# Redesigning an antibody Fv against a chagasin-family inhibitor

The most distinctive residue of this site is an arginine on an exposed strand, flanked by a phenylalanine and a proline that make its surroundings as greasy as they are charged. It belongs to the chagasin family peptidase inhibitor I42 from Paucidesulfovibrio; proteins of this family block cysteine peptidases. The binder is an antibody Fv, a heavy-chain and a light-chain variable domain. Every structure and every binding outcome described here was computed, and none was measured.

Target sequence: MKKTFHATLSIGILAVFLGTFAGSCDHTVLQGEIHSPDAELRVGEQVLLELHVPEEQKDIHNEYWLVTPQDAGSFLPEGGSGRCALFMALKPGTCTVKVRGFFRQTNPQPITSMELTIHP

Starting binder: VH: QVQLVQSGGGLVQPGGSLRVSCAASGFDSIFDKIDWVRQAPGKGFEWVGRSRSLLEDYTTEYAASVRGRFTISRHTSEDLLYLELNTVKTEDTAVYFCARLERLNPSPGGGDQARFIWGQGTMVTVSS VL: DIQMTQSPSSVSASVGDRVIITCRASQGIFKFVAWYQQKPGRAPRLLIYDASKLQSGVPSRFSGRGSGTEFTLTINSLQPEDFATYYCQQYLPPYWTFGGGTKVEIK

In silico complex, binder last:
Amino acid sequence: MKKTFHATLSIGILAVFLGTFAGSCDHTVLQGEIHSPDAELRVGEQVLLELHVPEEQKDIHNEYWLVTPQDAGSFLPEGGSGRCALFMALKPGTCTVKVRGFFRQTNPQPITSMELTIHP
Amino acid sequence: QVQLVQSGGGLVQPGGSLRVSCAASGFDSIFDKIDWVRQAPGKGFEWVGRSRSLLEDYTTEYAASVRGRFTISRHTSEDLLYLELNTVKTEDTAVYFCARLERLNPSPGGGDQARFIWGQGTMVTVSS
Amino acid sequence: DIQMTQSPSSVSASVGDRVIITCRASQGIFKFVAWYQQKPGRAPRLLIYDASKLQSGVPSRFSGRGSGTEFTLTINSLQPEDFATYYCQQYLPPYWTFGGGTKVEIK
């Protein structure tokens, strides 16, 4: 069953480290940027976020989604669903959605982040 | 297979300290988080705090009622979790449980075979 | 902060009766509700998860319904071993909260 989302603004506010790094065999960092139909939400609203990655990394699946402060909202499911993350806003204020990668035997590494603003 | 076995607790005077331990077997510290929940005698449940997974930097969270007084930590072997109760009050008297809440995003390649795991509980009595 | 309001706080019933326990969430929580049975001196026993799914080993006289903000646990034919206190729990991340409990007493 598909969920319907109400979008009021499709502007992606991107905090992006774009890497078109050719020639690297370093597989410790997934790269990409977060795309969102909305960067401003009200408490109780949901937005479907997408991580867009370079074609050469399309088969890497180690991303984990989180929000800071942690009480600003919830991901459904927790940690997201790979490239996609359904975010539900819970608390007014500015928050940062982050995507991190887990690579075997290393601490999680940042991939990218995006700010959201949540209104009452 | 997956279980939480608790130890520690007992009698402590107001203002004192003690530690409750939780031995976790079959858990994955990379993905699993563990919560502490308490139940005062004859009362319902109160969430106390959480130790998050490695994916969240093992950050800890506390209920307002215990923040600044209780500390959650993990042993480096990742099989043991601790709840340290400091500056205890009589209202901290309760059975303390460690538990894994429903994991909405299971480990890669794994299902939710063991949902909602509770330890057996450890009694803490704060009395002068 | 998602509050779970559980009612009734207690009920007296006879063996064979149908008992209905209700929890209401202060905001929508989809289907992320669990129901527990607790007997004195024991850890809670999971009965229902995801609002309506019966945990393995739990008798079919227990059922759960609801989504959004209103949820019920039903015991269709109360048995002597069902004397216990029942709790709902919401688990919409990042935090979980519990209802206040319902004590079921057998007449």

Residues are numbered sequentially along each chain. In the starting model, heavy-chain Asp57 formed a salt bridge with the target's Arg100, while heavy-chain Leu55 packed against the target's Tyr64, Phe102 and Pro108. The light chain covered a greasy patch around the target's Leu76 and Met88, close to the acidic Glu78. Each trial below was made from the current lead, the best design up to that point.

Trial 1. Serine in place of heavy-chain Asp57 (CDR-H2) and arginine in place of light-chain Pro93 (CDR-L3), when placed in the current lead, were predicted to shift binding to the target very unfavorably, and the lead stayed. Asp57 had paired with the target's Arg100; Pro93 had made a backbone hydrogen bond to Ser74 and packed against Glu78. The variant had no reliable modelled pose, so its new contacts cannot be read. Serine has no charge to offer Arg100, and arginine is far bulkier than proline; either could have contributed.

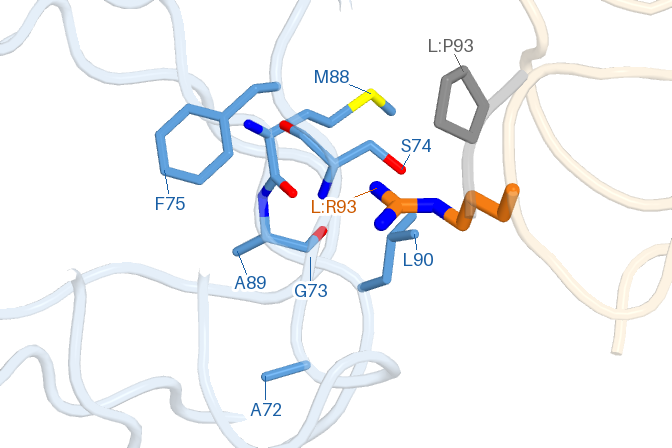
Arginine in place of light-chain Pro93 (old side chain gray, new one orange, target blue), laid onto the earlier design's pose near target residues Ser74, Met88 and Leu90. Here and below, any dashes link polar atoms that lie close in one sampled model; the description keeps to bonds found in a majority of the models.

Trial 2. Isoleucine in place of light-chain Leu92 and serine in place of light-chain Pro93, neighbors in CDR-L3, were predicted to be favorable for binding, and the pair became the current lead. Leu92 had only grazed the target; Ile92 made a backbone hydrogen bond to Ser74 and packed against Met88 and Leu90. Ser93 gave up proline's contacts and merely came near Asp71 and Leu90. Nearby, the light-chain Gln27 side chain gained a hydrogen bond to the backbone of Leu90, and light-chain Pro94 now packed on Gln70. A greasy side chain probably suits Met88 and Leu90, though the two swaps share the credit.

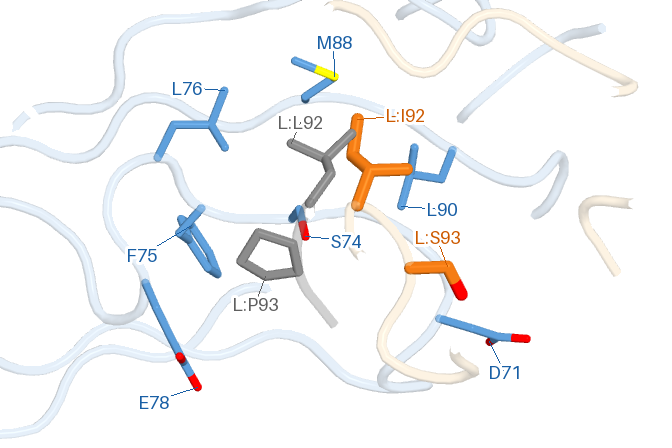
Isoleucine in place of light-chain Leu92 and serine in place of light-chain Pro93, with target residues Asp71, Ser74, Met88 and Leu90.

Trial 3. Introduced into the binder, tryptophan in place of light-chain Phe30 (CDR-L1) and threonine in place of light-chain Ile92 gave a predicted affinity that was compromised, so neither was kept. Trp30 reached more of the target than Phe30 had, touching Gln46, Leu76 and Leu86 as well as Met88. Thr92, however, lost the backbone hydrogen bond to Ser74 and the packing on Met88 and Leu90, keeping only a contact with Leu76. Gln27's bond to Leu90 also went. Threonine's smaller, more polar side chain may suit this greasy patch less well, but the swaps were not separated.

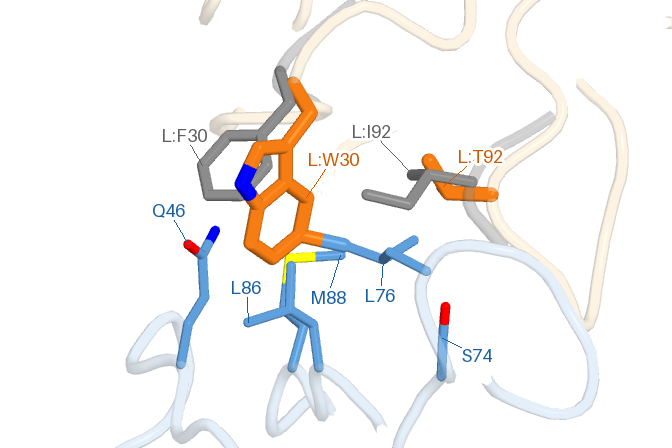
Tryptophan in place of light-chain Phe30 and threonine in place of light-chain Ile92, with the old binder laid onto the new pose, beside target residues Gln46, Leu76 and Met88.

Trial 4. The effect of tryptophan in place of light-chain Phe32 (CDR-L1) and phenylalanine in place of light-chain Ile92, judged against the current lead, was predicted to be a large reduction, and both were dropped. Phe32 had packed on the target's Leu76, and Ile92 on Met88 and Leu90. No trustworthy pose came out for the variant, so the contacts cannot explain the loss. Both new side chains are larger, and crowding is one possibility.

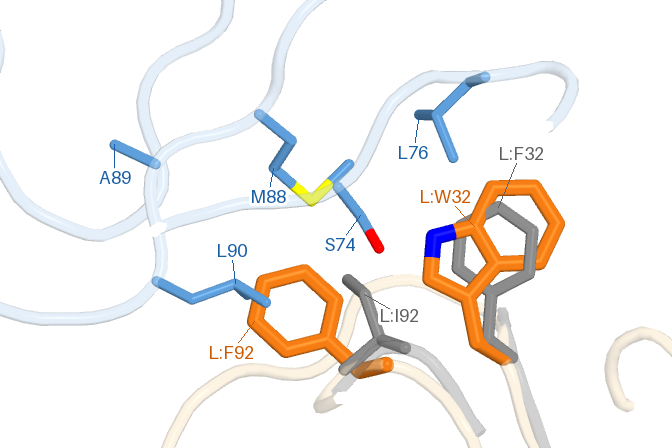
Tryptophan in place of light-chain Phe32 and phenylalanine in place of light-chain Ile92, laid onto the earlier design's pose, with target residues Ser74, Leu76, Met88 and Leu90.

Trial 5. With tyrosine in place of light-chain Phe32, the binder was predicted to outperform the current lead, and it took over that role. Tyr32 still packed on Leu76. Around it, Ile92 gained packing on Ser74, while Phe30 lost Met88 and Pro94 lost Asp71. These contacts do not account for the gain. Tyrosine keeps the aromatic ring and adds a polar hydroxyl, which may suit a surface where greasy and polar residues mix.

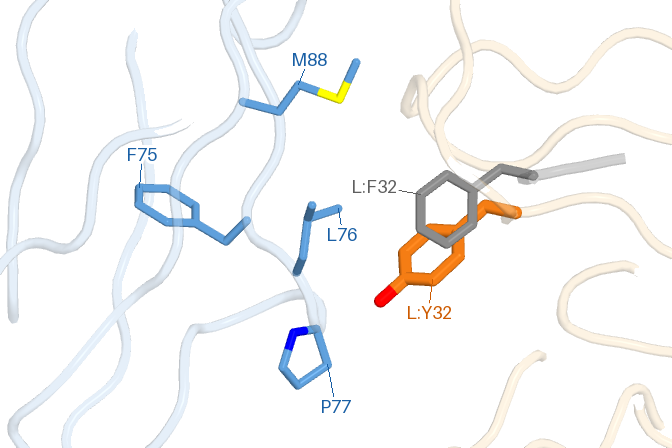
Tyrosine in place of light-chain Phe32, with target residues Phe75, Leu76, Pro77 and Met88.

Trial 6. Asparagine in place of heavy-chain Ser53 and methionine in place of heavy-chain Leu55, both in CDR-H2, when placed in the current lead, were predicted to shift binding to the target favorably, and they were carried forward. Ser53 had no steady contact; Asn53 formed a hydrogen bond to Tyr64. Met55 kept leucine's packing on Tyr64, Phe102 and Pro108 and its backbone hydrogen bond to Arg100, and added packing on Arg100. The pose also shifted: heavy-chain Glu56 moved away from the like-charged Glu78 and bonded to Gln70 instead of Tyr64, while heavy-chain Lys33 lost its salt bridge with Glu78. Asparagine's polar amide probably helps at Tyr64, but the swaps' shares are unknown.

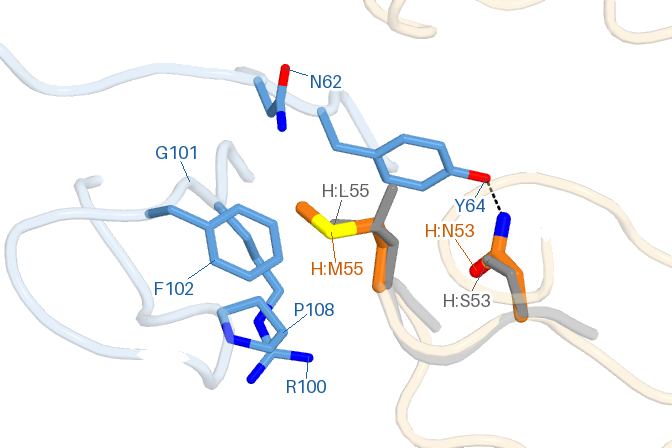
Asparagine in place of heavy-chain Ser53 and methionine in place of heavy-chain Leu55, with target residues Tyr64, Arg100, Phe102 and Pro108.

Trial 7. Tyrosine in place of heavy-chain Leu101 (CDR-H3) and leucine in place of light-chain Phe30 were predicted to be neutral for binding, and the lead was left unchanged. Position 101 had no steady target contact with either residue. Leu30 kept the packing on Met88 but lost Leu76, and heavy-chain Pro106 lost Phe75 and Gly80. Leucine is still greasy, which may be why Met88 tolerated it.

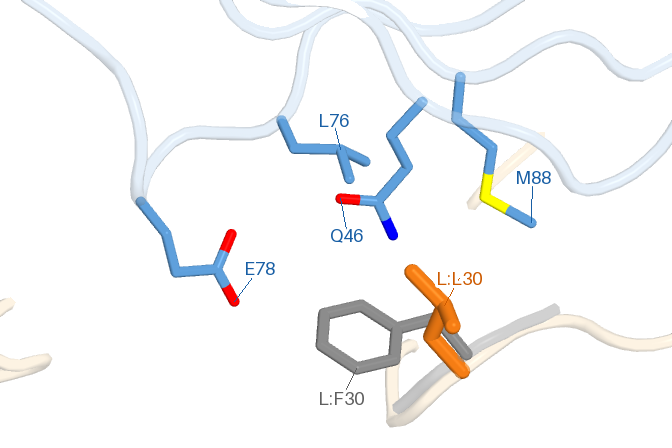
Leucine in place of light-chain Phe30, with target residues Gln46, Leu76, Glu78 and Met88.

Trial 8. Introduced into the binder, tryptophan in place of heavy-chain Met55 and threonine in place of heavy-chain Pro106 (CDR-H3) gave a predicted affinity that was compromised, and the lead stood. Trp55 kept Tyr64, Phe102, Pro108 and the backbone bond to Arg100, but no longer packed on Arg100 itself. Thr106 lost Phe75 and Gly80. Lys33 regained its salt bridge with Glu78, yet heavy-chain Ile30 lost Phe102 and heavy-chain Phe31 lost Asn62. Tryptophan's bulk may have pushed these neighbors aside.

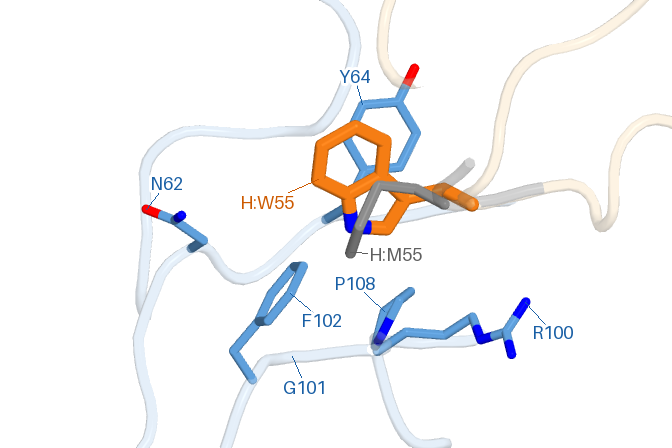
Tryptophan in place of heavy-chain Met55, with target residues Asn62, Tyr64, Arg100, Phe102 and Pro108.

Trial 9. The effect of leucine in place of heavy-chain Arg50 (CDR-H2) and histidine in place of light-chain Phe30, judged against the current lead, was predicted to be a reduction, and neither was kept. Arg50 had only skirted Gln70, and Leu50 touched nothing steadily. His30 replaced phenylalanine's packing on Leu76 and Met88 with marginal contacts. Histidine is more polar, which probably suits those two greasy residues poorly, though Arg50 changed as well.

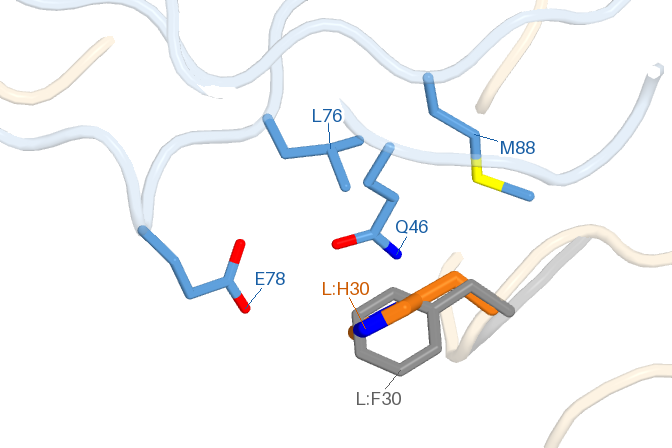
Histidine in place of light-chain Phe30, with target residues Gln46, Leu76, Glu78 and Met88.

Trial 10. With asparagine in place of heavy-chain Arg52 (CDR-H2) and tyrosine in place of heavy-chain Asp57, the binder was predicted to match the current lead, which therefore stayed. Asn52 lost arginine's hydrogen bond to Gln70. Tyr57 gave up the salt bridge with Arg100 but packed on Arg100 and Pro108, and its side chain bonded to the backbone of Pro108. Heavy-chain Glu61 also picked up a hydrogen bond to Gln70. The new contacts may have offset the lost ones.

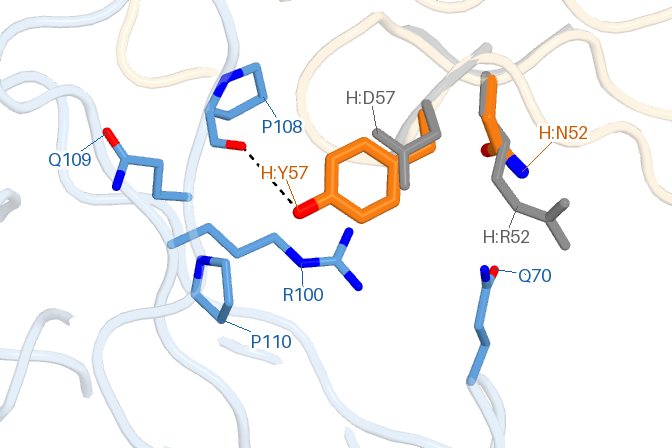
Asparagine in place of heavy-chain Arg52 and tyrosine in place of heavy-chain Asp57, with target residues Gln70, Arg100 and Pro108.

Trial 11. Leucine in place of heavy-chain Ile34 (CDR-H1), when placed in the current lead, was predicted to shift binding to the target unfavorably, and it was not adopted. Neither residue touched the target steadily. Elsewhere, Glu56 lost its bond to Gln70, heavy-chain Leu104 lost Pro77, and Pro106 lost Phe75. The two side chains differ only in branching, so any effect was probably indirect, through the support of nearby loops.

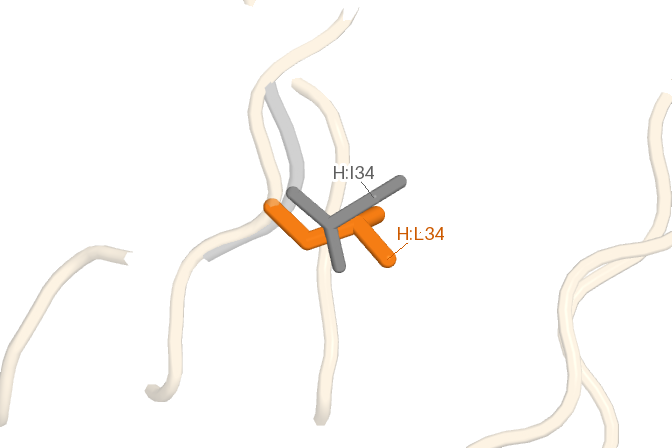
Leucine in place of heavy-chain Ile34, with no target residue close enough to be drawn.

Trial 12. Asparagine in place of light-chain Gln27 (CDR-L1) and leucine in place of light-chain Pro94 (CDR-L3) were predicted to be unfavorable for binding, and the lead held. Asn27 lost glutamine's hydrogen bond to the backbone of Leu90, and Leu94 kept Gln70 but lost Asp71. Asparagine is shorter, and may simply not reach; how much each swap cost is unresolved.

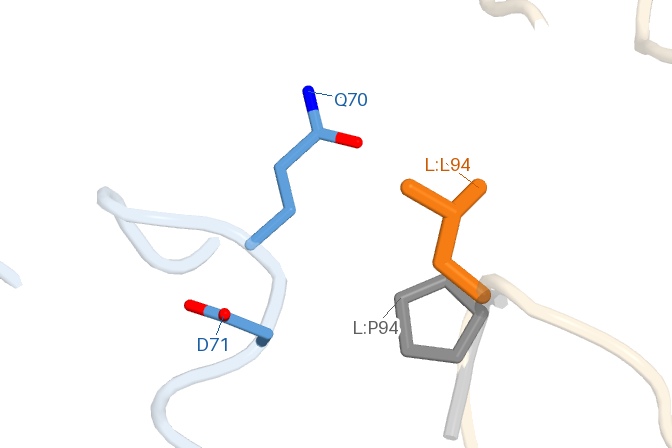
Leucine in place of light-chain Pro94, with target residues Gln70 and Asp71.

Trial 13. Introduced into the binder, leucine in place of heavy-chain Met55 and proline in place of heavy-chain Leu104 (CDR-H3) gave a predicted affinity that was compromised, so the lead kept its place. Leu55 lost the packing on Arg100 and kept the rest. Pro104 exchanged packing on Pro77 for a backbone hydrogen bond to Ser74. The bonds from Asn53 to Tyr64 and from Glu56 to Gln70 also disappeared. Methionine's longer, flexible chain may follow Arg100 better than leucine's, but Leu104 changed too.

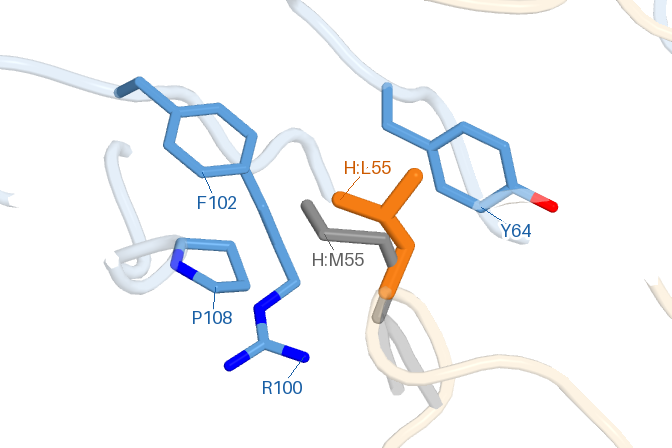
Leucine in place of heavy-chain Met55, with the old binder laid onto the new pose, beside target residues Tyr64, Arg100, Phe102 and Pro108.

Trial 14. The effect of valine in place of heavy-chain Glu102 (CDR-H3), judged against the current lead, was predicted to be neutral, and the swap was not carried forward. Neither side chain had a steady target contact. Lys33 gained its salt bridge with Glu78, while Leu104 lost Pro77 and Pro106 lost Phe75. Removing a charge that meets nothing on the target probably costs little.

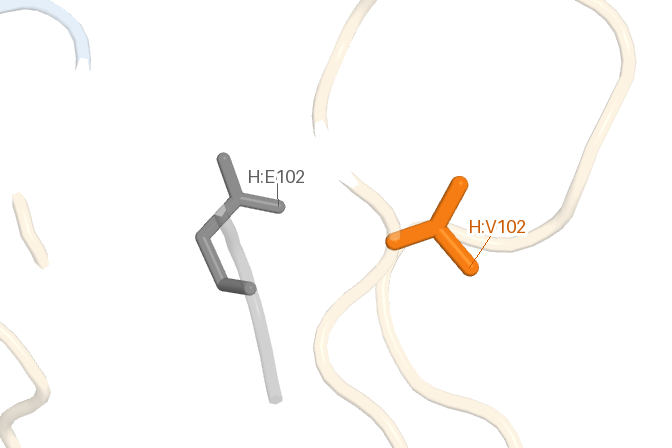
Valine in place of heavy-chain Glu102, with the old binder laid onto the new pose and no target residue close enough to be drawn.

Trial 15. With phenylalanine in place of heavy-chain Met55 and aspartate in place of heavy-chain Pro106, the binder was predicted to match the current lead, which was retained. Phe55 kept Tyr64, Phe102, Pro108 and the backbone bond to Arg100, losing only the packing on Arg100. Asp106 had no steady contact. Lys33 exchanged its hydrogen bond to Tyr64 for a salt bridge with Glu78. Phenylalanine is greasy enough to suit Phe102 and Pro108, which may explain why little changed.

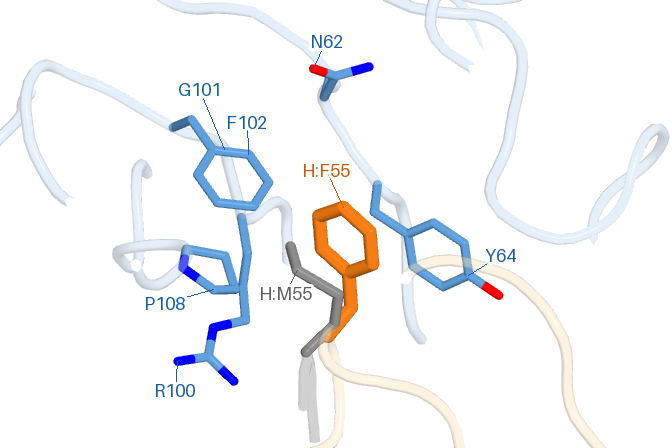
Phenylalanine in place of heavy-chain Met55, with target residues Tyr64, Arg100, Phe102 and Pro108.

Trial 16. Valine in place of light-chain Ser93, when placed in the current lead, was predicted to shift binding to the target unfavorably, and serine stayed. Both residues only came near Asp71 and Leu90. Around them, Phe30 lost Met88, Pro94 lost Asp71, and Glu56 lost Leu66. Valine is greasier than serine, perhaps a poorer neighbor for the charged Asp71.

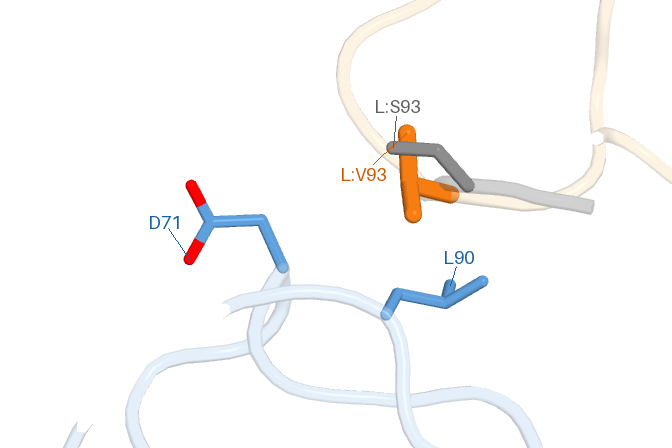
Valine in place of light-chain Ser93, with target residues Asp71 and Leu90.

The best design was therefore the one from trial 6, carrying heavy-chain Asn53 and Met55 and light-chain Tyr32, Ile92 and Ser93. It was predicted to bind far better than the start.

Final binder: VH: QVQLVQSGGGLVQPGGSLRVSCAASGFDSIFDKIDWVRQAPGKGFEWVGRSRNLMEDYTTEYAASVRGRFTISRHTSEDLLYLELNTVKTEDTAVYFCARLERLNPSPGGGDQARFIWGQGTMVTVSS VL: DIQMTQSPSSVSASVGDRVIITCRASQGIFKYVAWYQQKPGRAPRLLIYDASKLQSGVPSRFSGRGSGTEFTLTINSLQPEDFATYYCQQYISPYWTFGGGTKVEIK

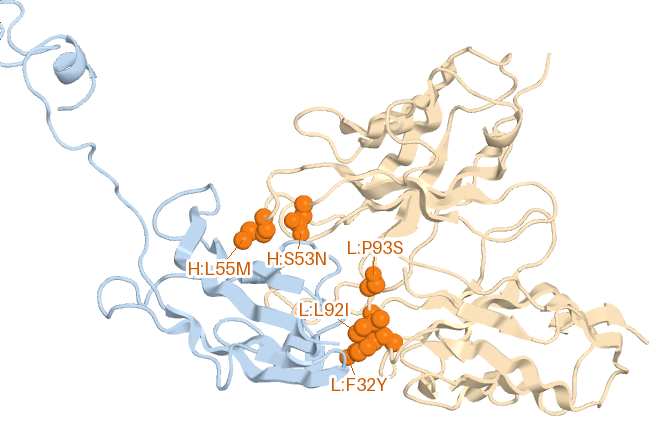
The whole final complex, with the target pale blue, the binder pale orange, and the side chains that differ from the start shown as orange spheres.

What this target wants, as far as the predictions go, is a heavy chain that grips Arg100 and its greasy neighbors. Position 55 favors a greasy side chain, with methionine preferred; phenylalanine held level, while leucine and tryptophan lost ground, each alongside a second swap. Position 53 favors asparagine, which can bond to Tyr64. Position 57 can be an acid that pairs with Arg100, or apparently a tyrosine that packs on it; serine appeared only in a badly failing pair.

On the light chain, Leu76, Met88 and Leu90 call for greasy contacts: isoleucine at 92, and phenylalanine or perhaps leucine at 30, rather than histidine. Tyrosine at 32 is the clearest single gain, and in the final model it packs on Leu76 and Pro77 and bonds to Glu78, which light-chain Lys31 also meets with a salt bridge. Position 93 favors a small polar serine over valine. Glutamine at 27 and proline at 94 are best left alone, although they were only tested together.

The predictions also advise against disturbing heavy-chain Ile34, even though it does not touch the target. Bulky replacements at light-chain 32 and 92 are a risk, though they too were only tried as a pair.